Side chains at the interface of a TusB minibinder

The starting design is a 65-residue minibinder that sits against TusB, a sulfurtransferase complex subunit from Oceanospirillaceae, using mainly one helix and one strand. Every structure and every effect on binding described here is a computed estimate, plausible perhaps, but never measured.

The target sequence is: MSKTLHTLNTSPSDSSTLAQCLATLSDDDVLLLIEDGVYLTLPAHRDKLPDTVKLHALAVDLEARGIQETGKIIAITDPEFVNLTLSCDRVVSWF

The starting binder is: GGYVMVKNEPLHKSAYRVAKVLIKGLPELSVPELAKNLYVFDSKGKIKPVSKELIEELKKEFLSQ

The binder's third strand pairs with a target strand, with Y39 and F41 making backbone hydrogen bonds to target V91 and S93. Its first helix begins with polar contacts from S14 and R17, then lays V18, V21 and L22 across a surface formed by target T7, F81 and T85. Binder H12 and V40 both meet F95, the target's last residue. Each mutant makes one swap in the template, meaning the best design so far, which at first is the starting design.

R17T, in the binder's first helix, is predicted to be damaging. The arginine forms salt bridges with target E35 and D61, and with threonine there the binder can no longer be placed reliably. A short, neutral side chain presumably lacks both the reach and the charge that this acidic patch calls for.

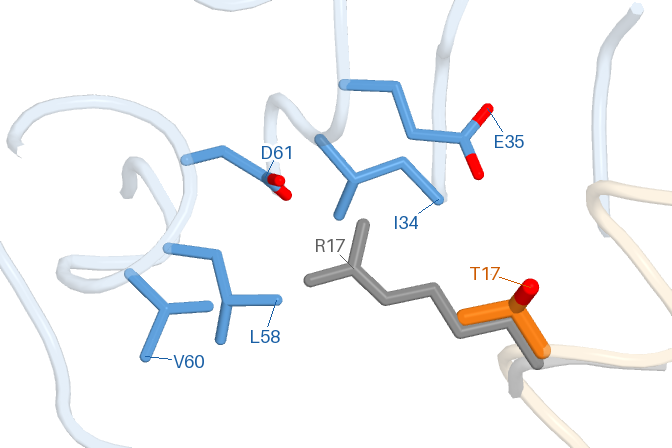
R17T is shown with the old side chain in gray, the new one in orange, and target I34, E35, L58, V60 and D61 in blue. Each close-up shows one of several predicted models, with close polar atoms joined by dashes; the discussion ignores those that don't recur across predictions.

With Y39G, in the third strand, computed binding goes down. The tyrosine lies against target R90 and V92 while its backbone pairs with V91 and S93, and the mutant's position on the target is uncertain. Glycine could make the same backbone bonds, but it gives up the ring and probably loosens the strand.

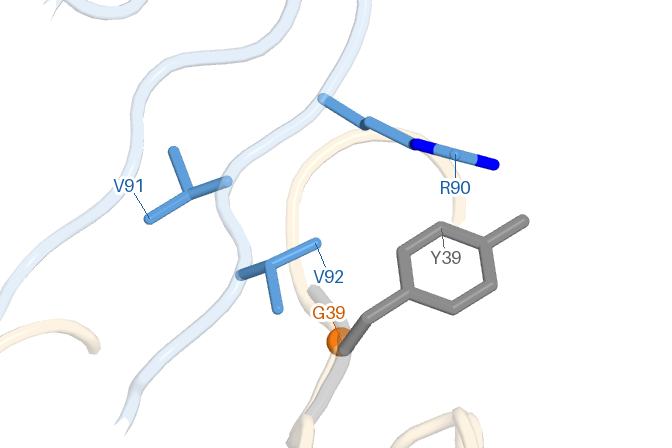
Binder swap Y39G appears beside target R90, V91 and V92.

V21W, in the first helix, scores far below the template. The valine rests on target F81, whereas the tryptophan version finds no dependable docking. The large indole ring may be hard to fit where the binder's helix meets the target's.

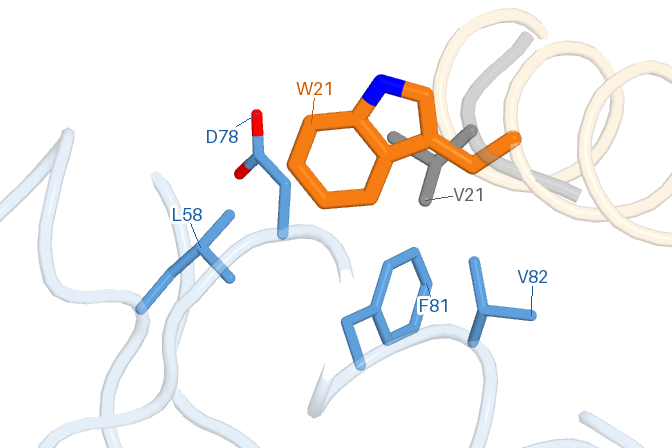
V21W is drawn with target L58, D78, F81 and V82.

G25W changes the end of that helix, and the modelled interface deteriorates. The glycine only grazes target V82, and with tryptophan the arrangement of the complex becomes unclear. Sparse contact need not mean spare room, and glycine may also help the chain turn out of the helix.

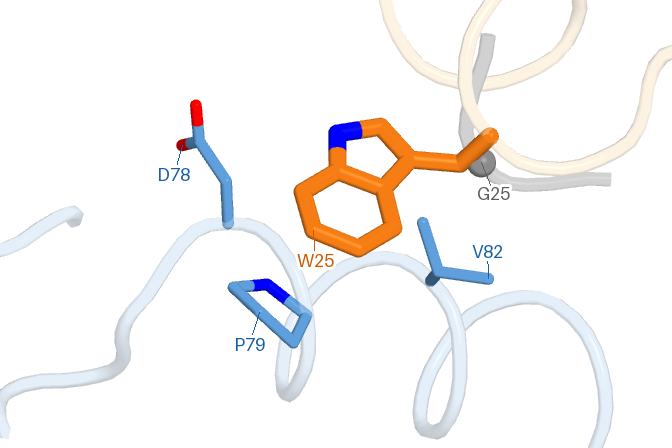
G25W is seen near target D78, P79 and V82.

H12D, in the second strand, lowers computed binding. The histidine leans on target F95, and the aspartate mutant has no well-defined placement. A small, charged carboxylate is probably a poor substitute for a ring next to phenylalanine.

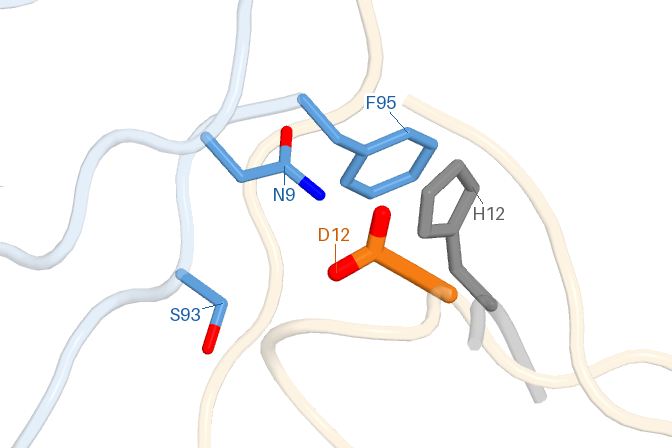
H12D is shown alongside target N9, S93 and F95.

S14Q, early in the first helix, scores below the template. The serine hydrogen bonds to target N9 and E35, but with glutamine the predicted complex is too uncertain to read contacts from. Both are polar, so the extra length is the likelier problem.

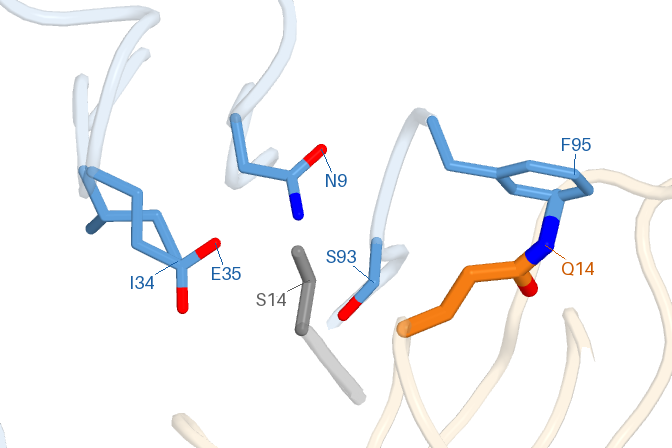
S14Q appears among target N9, I34, E35, S93 and F95.

F41A, in the third strand, is predicted to be highly advantageous, and this mutant becomes the template. The phenylalanine touches target Q20 and W94. Alanine keeps the W94 contact and the backbone bond to target S93, while binder S43 gains a backbone hydrogen bond to Q20. Binder S14 loses its hydrogen bonds to target N9 and E35. Removing the ring seems to let the strand and the following loop settle more comfortably.

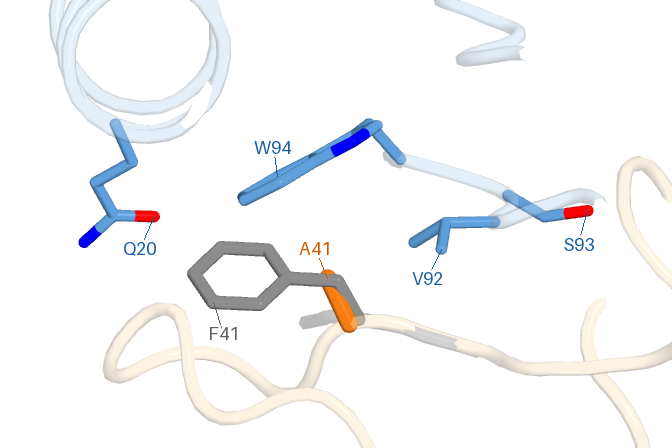
F41A is drawn with target Q20, V92, S93 and W94.

A41L, at the same site, sends computed binding sharply down. Leucine still reaches target W94, but the backbone bond to target S93 disappears, as does the bond from binder S43 to target Q20. Binder S14 recovers its hydrogen bonds, to no avail. With alanine ahead of both leucine and phenylalanine, this position appears to have little room.

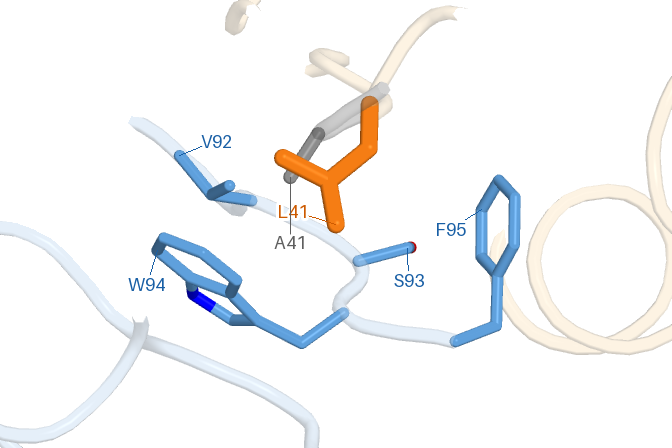
A41L is shown next to target V92, S93, W94 and F95.

L26Y, in the loop after the first helix, is predicted to be damaging. Either residue contacts target V82 and L86, but the helix contacts shift: binder V18 trades target F81 for V91, and binder V21 and L22 pick up target V82 and L86 respectively. The larger ring may nudge the helix into a less suitable position.

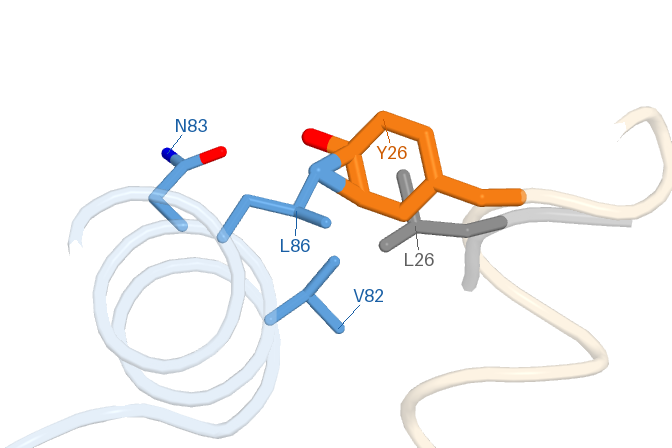
L26Y is seen with target V82, N83 and L86.

With D42N, in the third strand, the modelled interface deteriorates badly. The aspartate only brushes target Q20, and asparagine is similarly peripheral to Q20, W94 and F95. Binder A41 gains a backbone bond to target F95 and binder S14 regains its hydrogen bonds, while the link from binder S43 to Q20 is lost. That loss, shared with A41L, hints that the loop's placement matters.

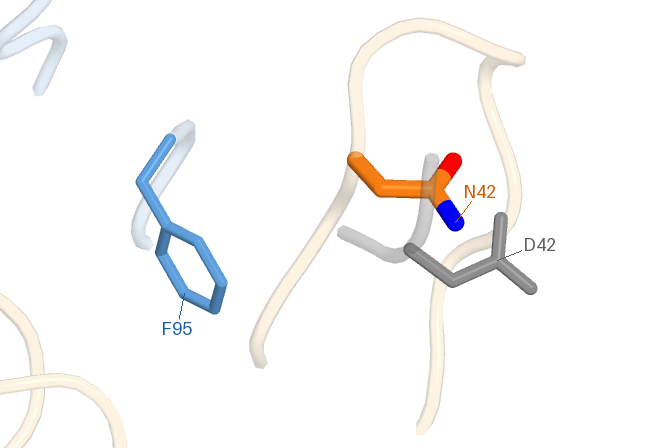
D42N is drawn with target F95.

I47F, in the fourth strand, scores above the template and is carried forward alongside F41A. Isoleucine contacts target V92, and phenylalanine keeps that contact while extending to target T24 and R90. The broad ring likely covers more nonpolar surface, which even threonine and arginine can offer through their carbon atoms.

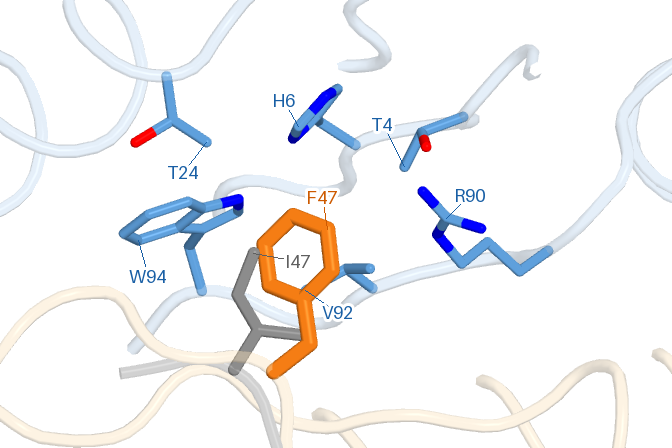
I47F appears with target T4, H6, T24, R90, V92 and W94.

A15I, in the first helix, brings computed binding down. Alanine makes only glancing contact with target S93, whereas isoleucine presses against S93 and F95. The added contact may amount to crowding beside the paired strands, and isoleucine is also less at home in a helix than alanine.

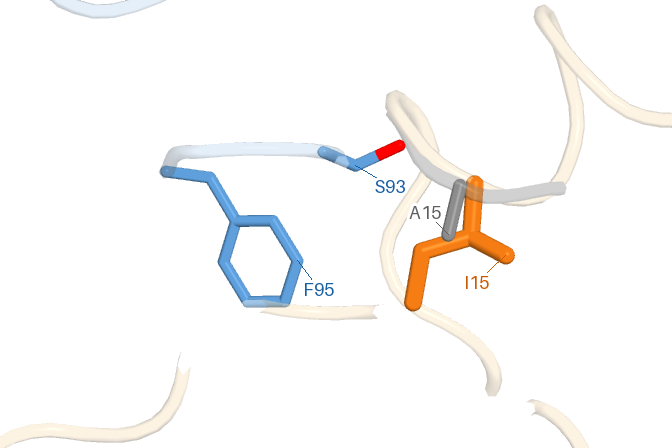
A15I is shown beside target S93 and F95.

A15M scores below the template too. Methionine, like alanine, hardly meets target S93, so the contacts do not explain the drop. Since methionine suits helices well, size is the more plausible common factor in the two swaps at this position.

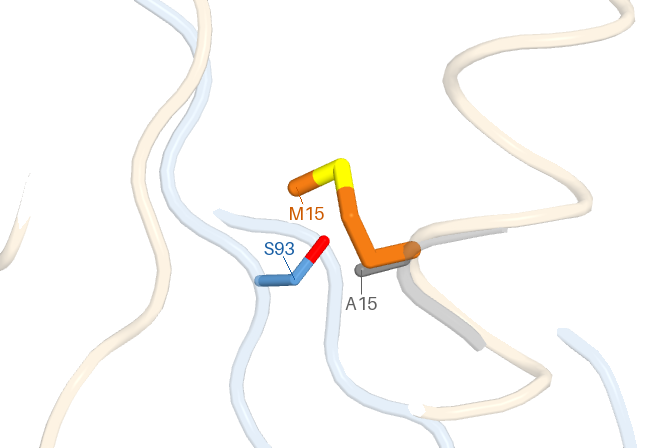
A15M is drawn with target S93.

H12D, now made in the template carrying F41A and I47F, is predicted to be severely damaging. This time the aspartate stays against target F95, as the histidine does, and binder Y3 also reaches that residue. Contacts alone do not account for the result. One possibility is that a negative charge is unwelcome beside both the phenyl ring and the target's terminal carboxylate.

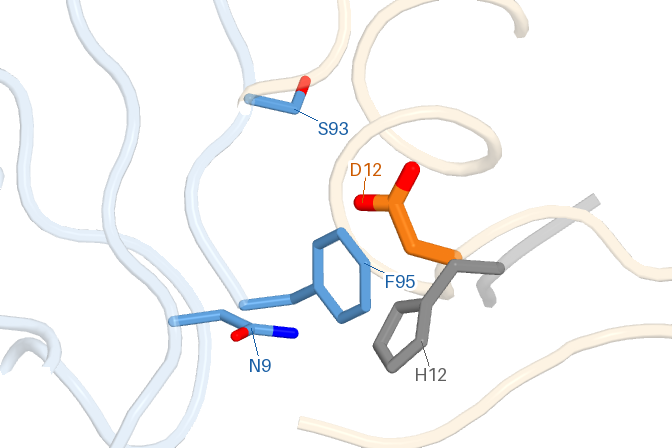
H12D is seen with target N9, S93 and F95.

V40N, in the third strand, is predicted to be tolerated, scoring about level with the template, which keeps its valine. Asparagine retains the contact with target F95, and binder S14 now touches that residue as well. The site seems able to accept either a polar or a nonpolar side chain of modest size.

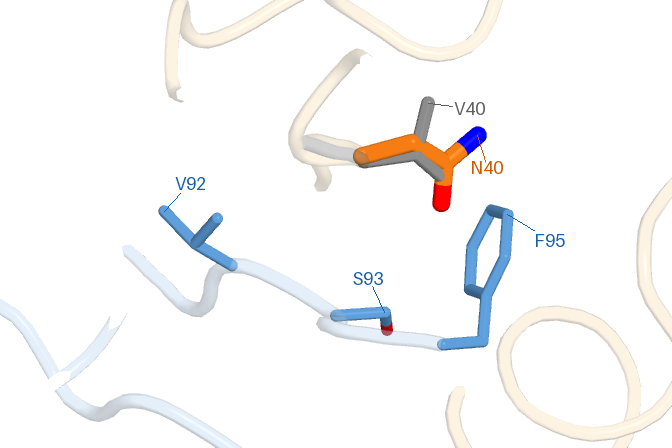
V40N appears next to target V92, S93 and F95.

With N37L, in the second helix, the modelled interface improves greatly, and the swap joins the template. Asparagine contributes a backbone hydrogen bond to target V91. Leucine preserves it and adds contacts with target T85 and R90. It probably fills a gap between the target's helix and strand, and may shelter the backbone bond from water.

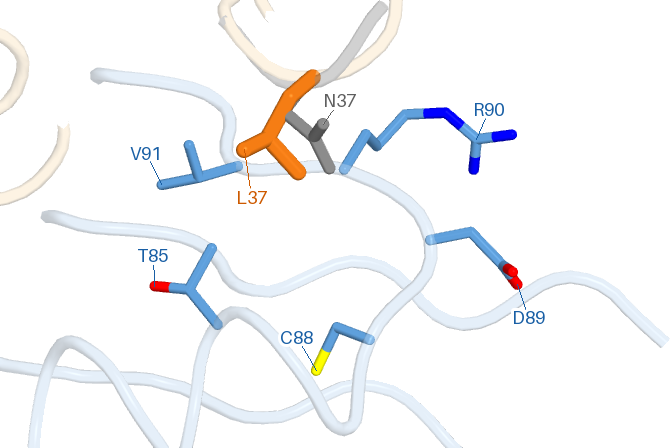
N37L is drawn among target T85, C88, D89, R90 and V91.

V21W, repeated in this updated template, lowers computed binding. Tryptophan meets target D78 and F81, just as valine does here, but other contacts fall away: binder V18 leaves target T7, binder L22 leaves target V82, and binder L37 leaves target T85. This suggests that the bulky ring props the helix away from the surface.

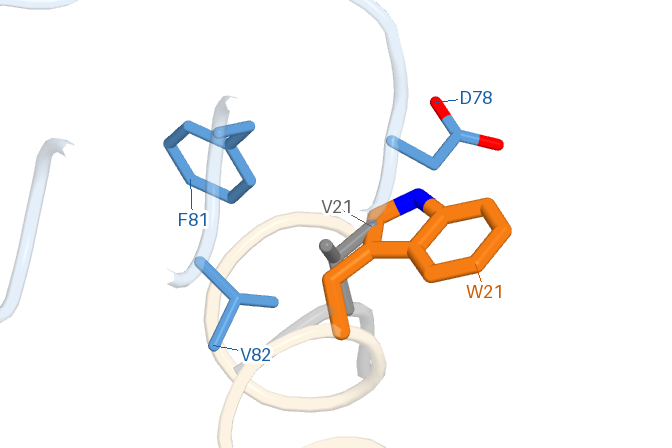
V21W is shown against target D78, F81 and V82.

S14Q, also repeated, is predicted to be damaging. In this template the serine simply touches target N9. Glutamine hydrogen bonds to target T7, N9 and the backbone of W94, and also contacts I34 and S93. These richer contacts do not explain the decline, though burying a long polar side chain may cost more than its bonds return.

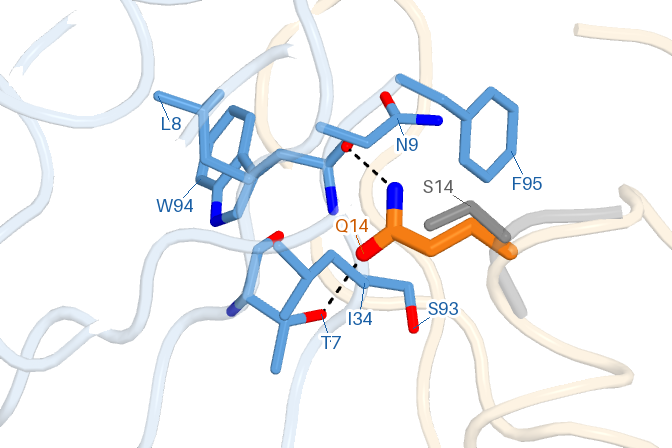
S14Q is seen with target T7, N9, I34, S93 and W94.

With S14K, computed binding goes down steeply. The lysine lies against target F95 instead of N9. Binder H12 loses F95 and binder L37 loses target T85 and R90, although binder R17 adds packing with target E35. A long, charged side chain apparently cannot fit here without disturbing the wider interface.

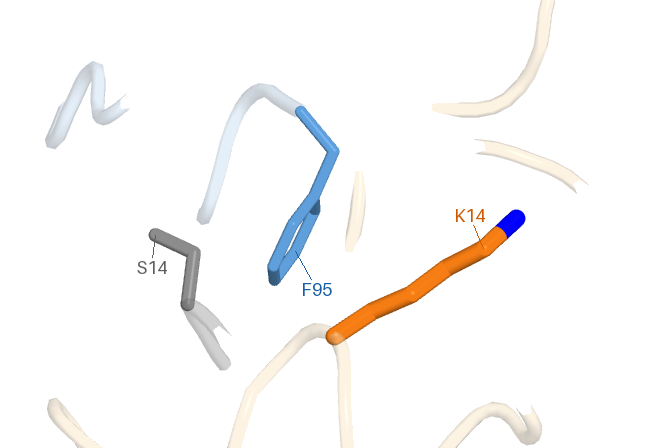
S14K is drawn near target F95, with the old binder laid onto the new pose.

The best design overall carries F41A, I47F and N37L. It scores far above the starting design, and its interface is predicted with confidence.

Its sequence is: GGYVMVKNEPLHKSAYRVAKVLIKGLPELSVPELAKLLYVADSKGKFKPVSKELIEELKKEFLSQ

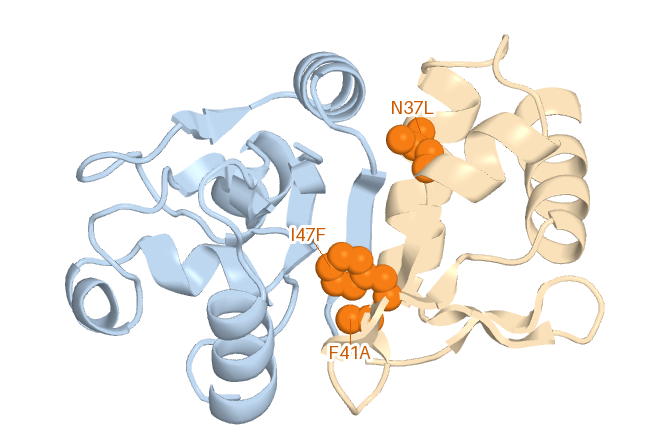
The whole final complex has the target in pale blue, the binder in pale orange, and side chains that differ from the start as orange spheres.

The predictions favor a binder that pairs its backbone with target V91 and S93 through positions 37, 39 and 41, and surrounds that pairing with well-fitted side chains. That means leucine at 37 against target T85 and R90, tyrosine at 39 over R90 and V92, and a small alanine at 41 beside W94. Phenylalanine suits binder position 47, where in the final complex it spans target T4, H6, T24, R90 and V92. Aspartate is preferred to asparagine at binder position 42, with neighboring S43 bonded to target Q20.

Elsewhere, the modelled interface does best with binder H12 against target F95, a long, positive R17 facing target E35 and D61, and the binder's aliphatic V18, V21, L22 and L26 along the target helix that bears F81, V82 and L86. Binder position 40 takes valine or asparagine. The changes to avoid are a negative charge at 12, stripping down the side chain at 17 or 39, and extra bulk at 14, 15, 21, 25, 26 or 41, where larger residues lower computed binding even when they add contacts.